# Swapping residues in an antibody Fv against shikimate kinase

The target was shikimate kinase from an unclassified Mesorhizobium, possibly a single domain of it: MDEKPAKAPTGAPGRVPPAIVVMGVAGCGKSAVGTALAAALGALFIEGDKLHPPENVARMASGQPLTDQLREGWLDAIGERIALSAAQGQGVVAACSALK

The starting Fv, with its heavy chain (HC) and light chain (LC) each numbered sequentially: VH: EVQLQESGPSLVKPSQTLSLTCSVTGDSVASRFWSWIRKFPGNKLEYMGYIFDTGDTYYHPSLKSRISITRDTSKNQYYLQLNSVTTEDTATYYCARFSMTYWGQGTSVTVSS VL: DIVLTQSPATLSVTPGDSVSLSCRASQSVSIMLHWYQQKSHESPRLLIKYAGIRMSGIPSRFSGSGSGTDFTLSINSVETEDFGMYFCQQSLSALQTFGGGTKLEIK

Every structure here is a computed model and every binding outcome a prediction drawn from it, not a measurement.

## HC F52K and HC T57K

The first mutant put two lysines into CDR-H2. HC F52 had rested against L84 and A87 on a target helix, while HC T57 had no steady contact. The mutant was a far poorer predicted binder, and the starting sequence remained the working design. No reliable complex emerged. A charged side chain plausibly suited that nonpolar patch badly, though the two swaps were not separated.

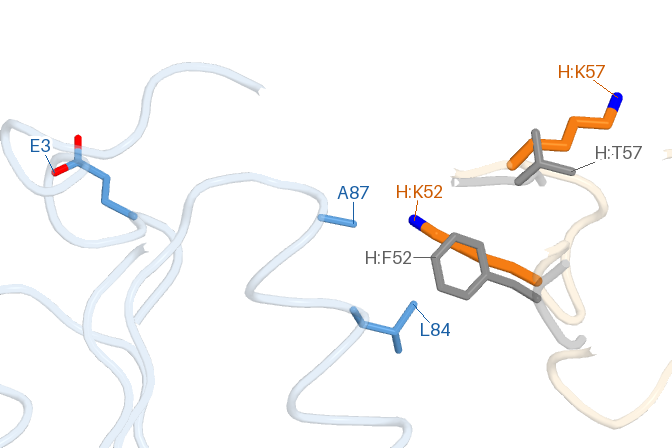
HC F52K and T57K near target E3, L84 and A87, with old side chains gray, new ones orange and target residues blue. Each close-up shows one of several predicted models, with close polar atoms joined by dashes; the text goes by what most predictions agree on, which may be fewer bonds.

## HC R32E and LC Y50S

HC R32, in CDR-H1, formed salt bridges with target D76 and E80. LC Y50, in CDR-L2, lay against target L75 and hydrogen-bonded to the backbone of L75 and G79. The predicted effect was strongly negative, so neither swap was kept. The binder could not be placed with confidence. Glutamate may have been repelled by the acidic pair, and serine was probably too short to stand in for tyrosine.

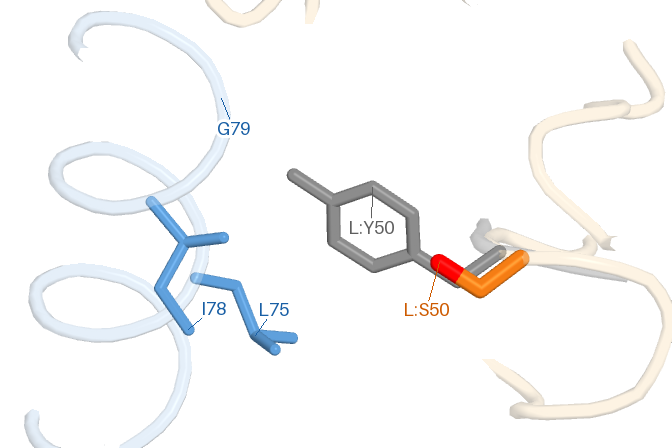
LC Y50S, laid onto the earlier design's pose, with target L75, I78 and G79.

## HC S99E and LC S91R

HC S99, in CDR-H3, sat against target D76, and LC S91, in CDR-L3, made no lasting contact. This mutant ranked about level with the working design, which stayed. The glutamate only grazed D76, and the arginine found no partner. The pose shifted, giving up salt bridges from HC R32 to target E80 and HC R97 to target D76 while gaining contacts with target A83 and A87. Nonpolar contact may have offset the lost charge pairs.

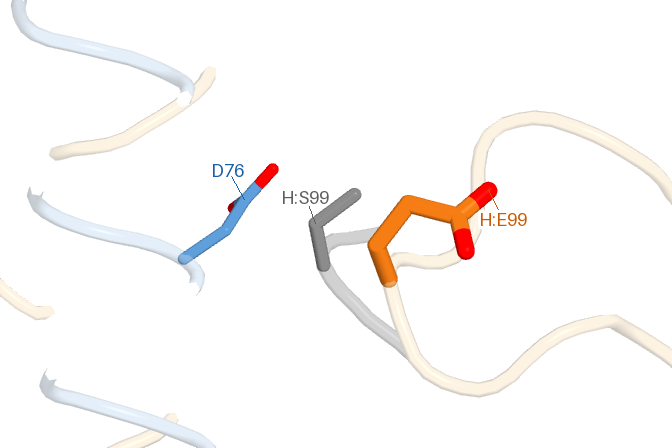
HC S99E beside target D76.

## HC F52L and LC Y50G

These swaps replaced two aromatic residues: HC F52, over target L84 and A87, and LC Y50, by target L75 and G79. The mutant was predicted to bind more weakly and was set aside. Leucine still reached L84 and A87, but glycine scarcely met L75, and the tyrosine's hydrogen bonds were gone. The pose also moved, loosening the hold on target D76 and E80. Losing the tyrosine was a likely cost, although leucine may have contributed.

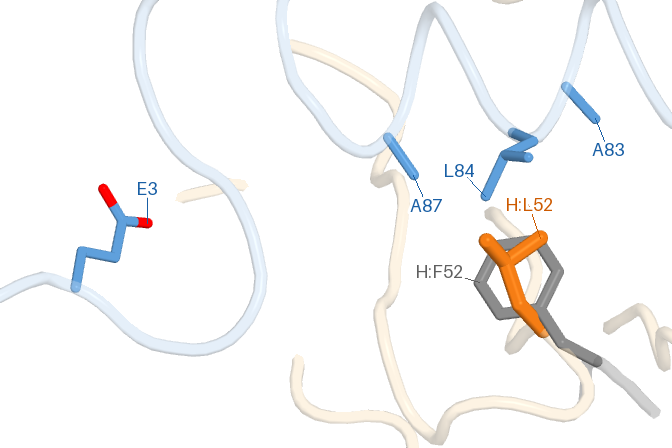
HC F52L with target E3, A83, L84 and A87.

## HC F52Y and LC L92M

Here HC F52 gained a hydroxyl at the target's L84/A87 patch, and LC L92, a CDR-L3 residue touching target A19, became methionine. The pair was expected to hurt and was dropped. Tyrosine kept L84 but lost A87. Methionine spread across target V16, P18 and A19, yet LC Y50 lost its hydrogen bond to target L75 and LC I53 left that residue. The wider reach apparently did not repay these losses along the helix.

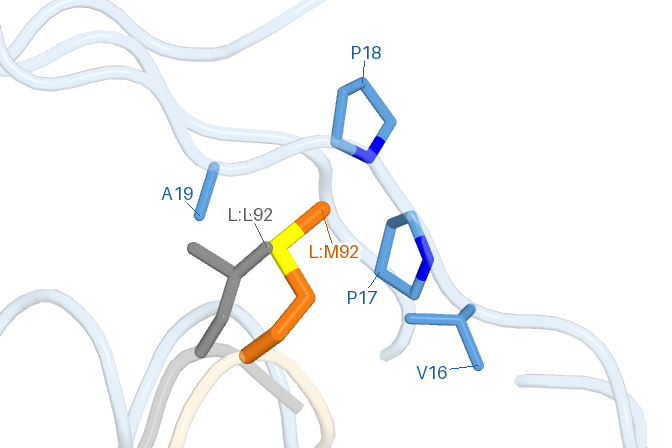
LC L92M with target V16, P17, P18 and A19.

## LC S30Q and LC S91I

LC S30, in CDR-L1, hydrogen-bonded to the backbone of V21 in a target strand, whereas LC S91 had no regular partner. The mutant ranked worse, leaving the working design unchanged. Glutamine preserved the bond and added contact with V21, and isoleucine stayed out of the interface. In the shifted pose, HC F33 lost its backbone hydrogen bond to target E80. These contacts did not clearly explain the decline.

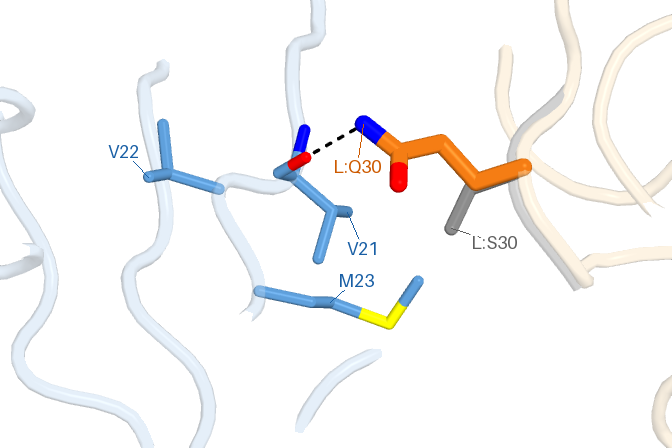
LC S30Q with target V21, V22 and M23, the old binder laid onto the new pose.

## HC F52Y and HC F98M

Tyrosine again replaced HC F52 at target L84 and A87, now alongside a swap of HC F98, whose ring in CDR-H3 covered target E80 and A83. Predicted binding was much weaker, and the mutant was discarded. Its modelled placement was too uncertain to read contacts from. Both phenylalanines had faced the same helix, so altering them together may have removed too much of a fitted surface.

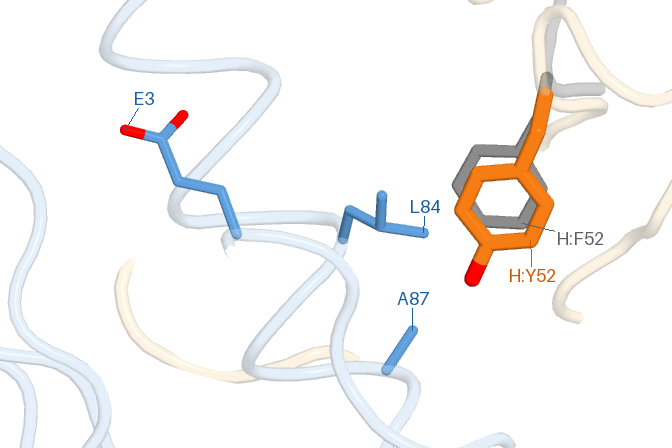
HC F52Y with target E3, L84 and A87.

## HC F98G, LC M32P and LC Y50I

HC F98 had covered target E80 and A83, LC M32 in CDR-L1 had touched target V21 and I82, and LC Y50 had engaged target L75 and G79. The triple mutant ranked far worse and went no further. It yielded no trustworthy pose. Two rings were lost at once, and proline may have distorted CDR-L1, so no single swap could be blamed.

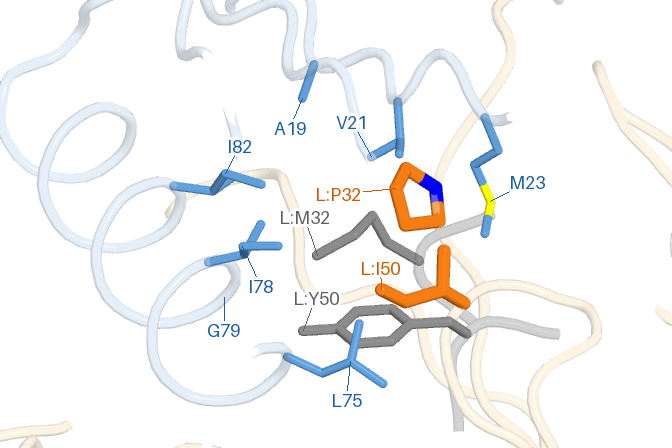
LC Y50I and M32P among target A19, V21, M23, L75, I78, G79 and I82.

## HC F52D and HC T57N

Aspartate took the place of HC F52 against target L84 and A87, and asparagine replaced the unengaged HC T57. The result was a poorer predicted binder, which was not kept. Aspartate made only marginal contact with L84, asparagine made no steady contact, and LC Y50 let go of target L75. A short, charged group was probably a poor cover for this hydrophobic surface.

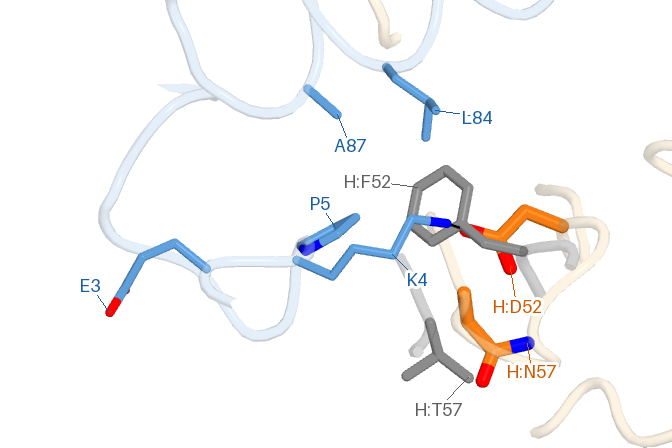
HC F52D and T57N with target E3, K4, P5, L84 and A87.

## HC D56N and LC A94W

HC D56, in CDR-H2, had no stable contact, while LC A94, in CDR-L3, nestled against target A86 and A87. The swaps were expected to hurt badly, and the working design stood. No dependable complex was obtained. Tryptophan may have been too large for a spot where alanine already met the helix, although the asparagine's share was unknown.

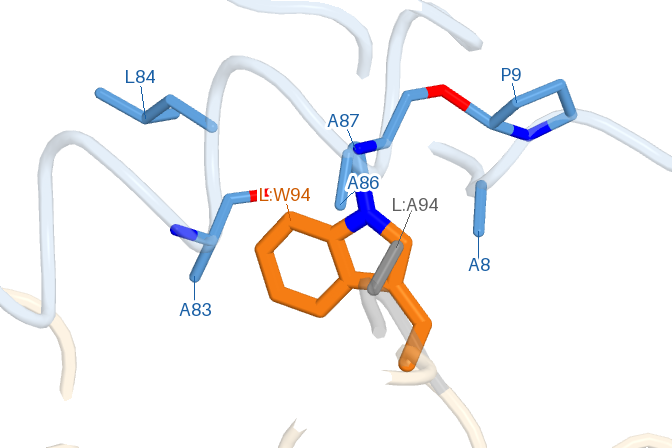
LC A94W with target A8, P9, A83, L84, A86 and A87.

## LC I31L, LC K49W and LC Y50I

LC I31, in CDR-L1, touched target V21 and M23. Framework residue LC K49 formed a salt bridge with target D76, and LC Y50 bonded to the backbone of target L75 and G79. The predicted effect was negative, and all three swaps were dropped. In a shifted pose, tryptophan lay against target L75 and I78, but leucine only brushed V21 and isoleucine had no steady contact. The added hydrophobic bulk apparently could not replace the polar anchors.

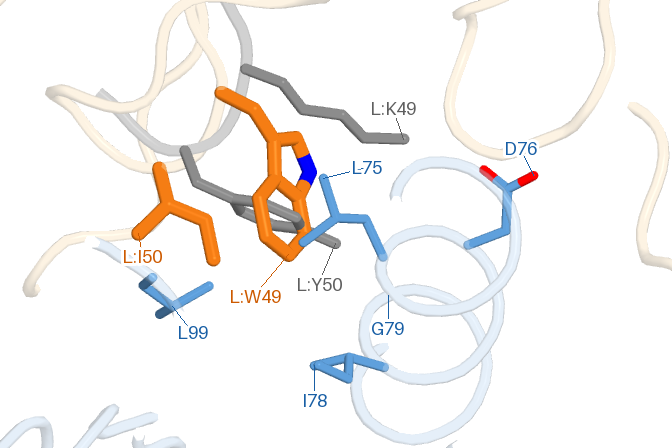
LC Y50I and K49W with target L75, D76, I78, G79 and L99.

## HC F33Y and LC I31F

HC F33, in CDR-H1, leaned on target E80 and made a backbone hydrogen bond to it, while LC I31 contacted target V21 and M23. The predicted effect was roughly neutral, so the working design was retained. Tyrosine reproduced both interactions with E80. Phenylalanine hardly reached V21, and LC S30 lost its hydrogen bond there, suggesting that these strand contacts had some slack.

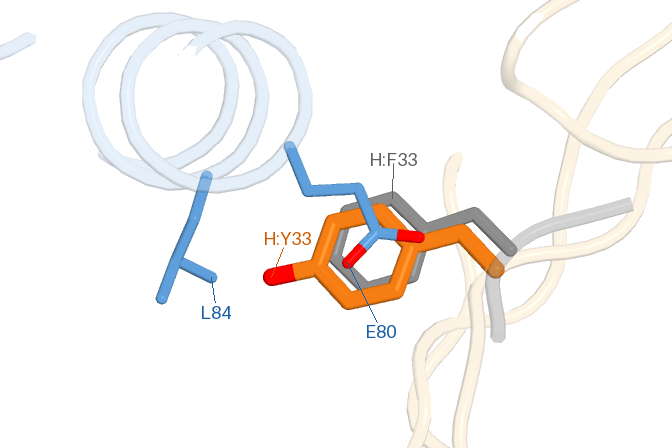
HC F33Y with target E80 and L84.

## HC Y58L and LC L92G

HC Y58, in CDR-H2, just skimmed target A87, and LC L92 rested on target A19. The mutant was predicted to bind about as tightly as before and was not adopted. Leucine settled onto A87, whereas glycine only grazed target P17 and A19, and LC I53 lost target L75. The gain and losses may have cancelled, or these contacts may have mattered little.

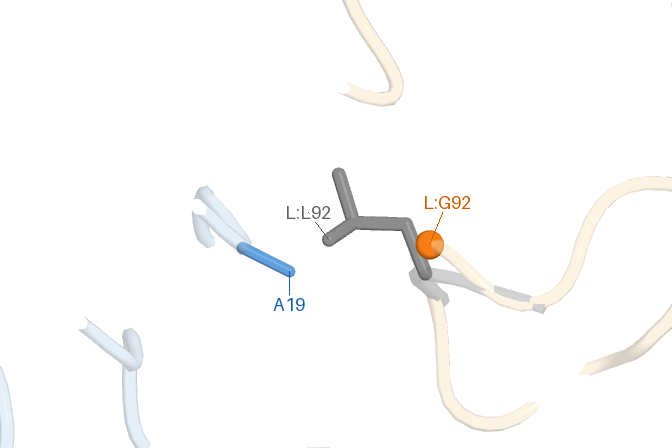
LC L92G beside target A19.

## HC F33H, HC D56R and LC S30L

HC F33 had engaged target E80, HC D56 had no steady partner, and LC S30 had bonded to the backbone of target V21. This mutant ranked worse and was left behind. Histidine and leucine kept contact with E80 and V21, respectively, but without the hydrogen bonds. Arginine reached target A87 and Q88, bonding to the A87 backbone. The pose shifted, and HC R32 and R97 lost salt bridges to target E80 and D76. Those bridges had been lost before without penalty, so the cause remained unclear.

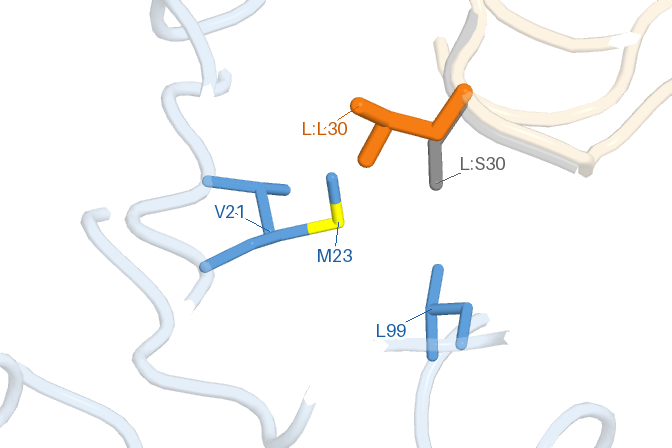
LC S30L with target V21, M23 and L99, the old binder laid onto the new pose.

## HC F33Y, HC S99N and LC A94G

The old residues all faced one target helix: HC F33 at E80, HC S99 at D76, and LC A94 at A86 and A87. The mutant was a better predicted binder and became the working design. Tyrosine stayed on E80 without the backbone bond, while asparagine and glycine touched the target only lightly.

The pose shifted, bringing HC F52 onto target A83 and HC Y58 onto target A86 and A87, at the expense of the HC R32 bridge to target E80 and the HC R97 bridge to target D76. Removing the alanine's methyl group may have made room, but no swap was tested alone.

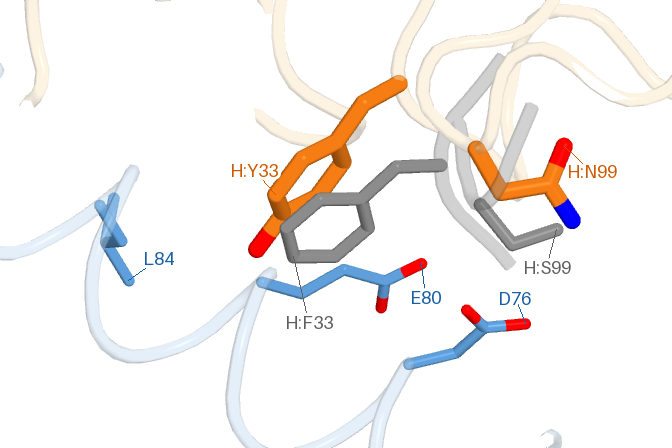
HC F33Y and S99N with target D76, E80 and L84.

## HC Y33R, HC F52V and LC G94V

In the new working design, HC Y33 lay on target E80, HC F52 covered target A83, L84 and A87, and LC G94 skimmed target V16 and A86. These swaps gave a much poorer predicted binder and were rejected. The models offered no convincing pose. Valine probably covered too little at HC 52 and may have crowded LC 94. Any attraction between arginine and E80 was evidently insufficient.

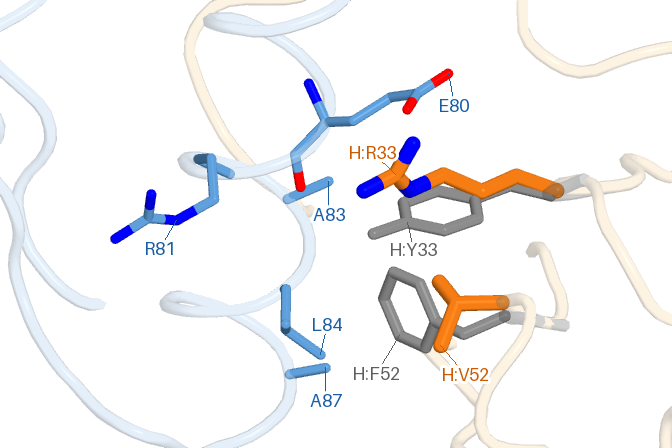
HC Y33R and F52V, laid onto the earlier design's pose, with target E80, R81, A83, L84 and A87.

## HC Y33S and LC M32F

HC Y33 sat against target E80, and LC M32 by now made only glancing contact with target G79. The mutant was predicted to bind more tightly, and both swaps entered the working design. Serine hydrogen-bonded to E80, while phenylalanine reached target V21 and I78. HC F52 also gained E80 and HC D56 gained target L84, although HC D53 came close to E80's like charge. A small polar partner for the glutamate and a ring between strand and helix could each have helped.

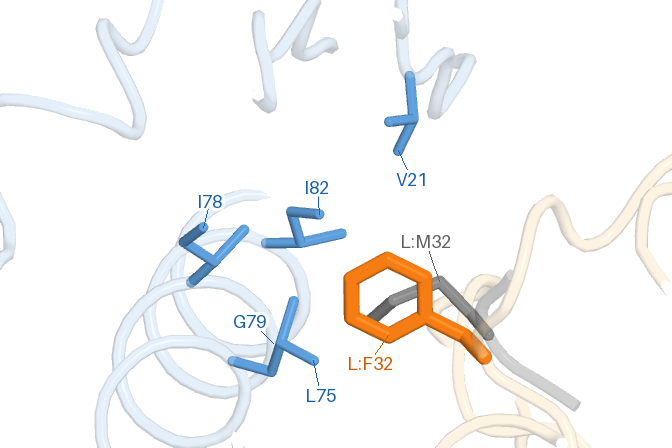
LC M32F with target V21, L75, I78, G79 and I82.

## HC D56L and LC Q96P

HC D56 now touched target L84 and hydrogen-bonded to target Q88, while LC Q96, in CDR-L3, had no steady contact. The predicted effect was positive, and this mutant became the working design. Leucine lay against Q88, proline stayed clear of the target, and HC F98 gained target G79. Leucine may have suited the largely nonpolar end of the helix, or proline may have stiffened its loop. The contacts did not distinguish these explanations.

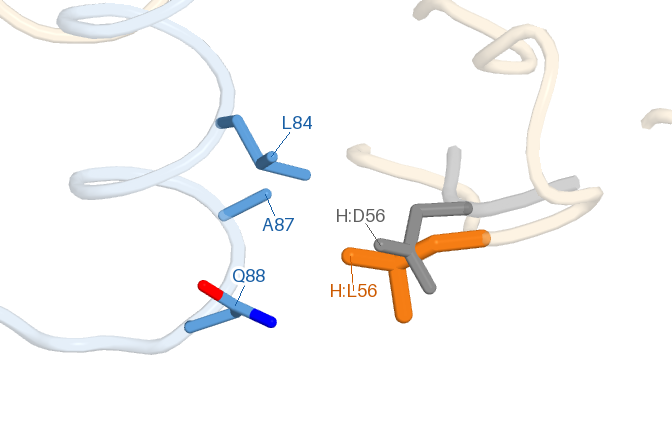
HC D56L with target L84, A87 and Q88.

## The resulting design and what the target wants

That mutant was the best overall, ranking far better than the start, with a confidently modelled interface. It carried HC F33S, D56L and S99N, and LC M32F, A94G and Q96P.

Its sequence: VH: EVQLQESGPSLVKPSQTLSLTCSVTGDSVASRSWSWIRKFPGNKLEYMGYIFDTGLTYYHPSLKSRISITRDTSKNQYYLQLNSVTTEDTATYYCARFNMTYWGQGTSVTVSS VL: DIVLTQSPATLSVTPGDSVSLSCRASQSVSIFLHWYQQKSHESPRLLIKYAGIRMSGIPSRFSGSGSGTDFTLSINSVETEDFGMYFCQQSLSGLPTFGGGTKLEIK

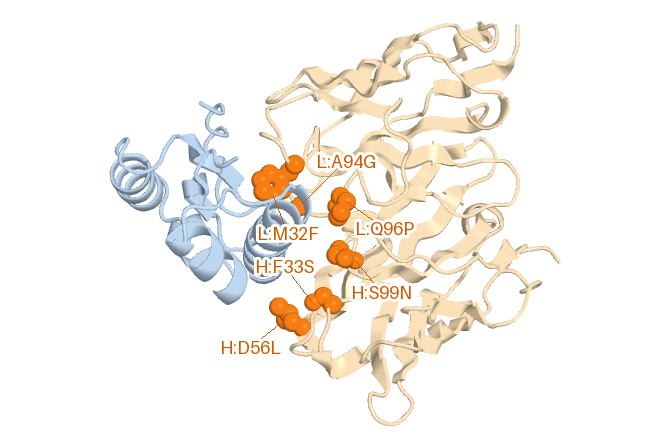
The whole final complex, with the target pale blue, the binder pale orange and side chains that differ from the start as orange spheres.

The predictions favored aromatic cover along the target helix: phenylalanine at HC 52 over target E80, A83, L84 and A87, phenylalanine at HC 98 over target G79, E80 and A83, and tyrosine at LC 50 against target E72, L75 and D76, with hydrogen bonds to the last two. Every mutant that replaced one of these ranked worse, though always with other swaps present.

The target's acidic residues were best met by lysine at LC 49, bridging to E72 and D76, and serine at HC 33, bonding to E80. The starting salt bridges from HC R32 to E80 and HC R97 to D76 appeared dispensable. Nonpolar contact completed the interface, with LC F32 on target V21, HC Y58 on target A86 and A87, and HC L56 on target Q88. Glycine at LC 94 accompanied the improved pose.

The predictions argued against charged or smaller side chains at HC 52, larger ones at LC 94, and stripping the rings from HC 98 or LC 50. An acid at HC 32, facing target D76 and E80, also looked risky. Since all swaps came in groups, these preferences remain inferences about predicted binding.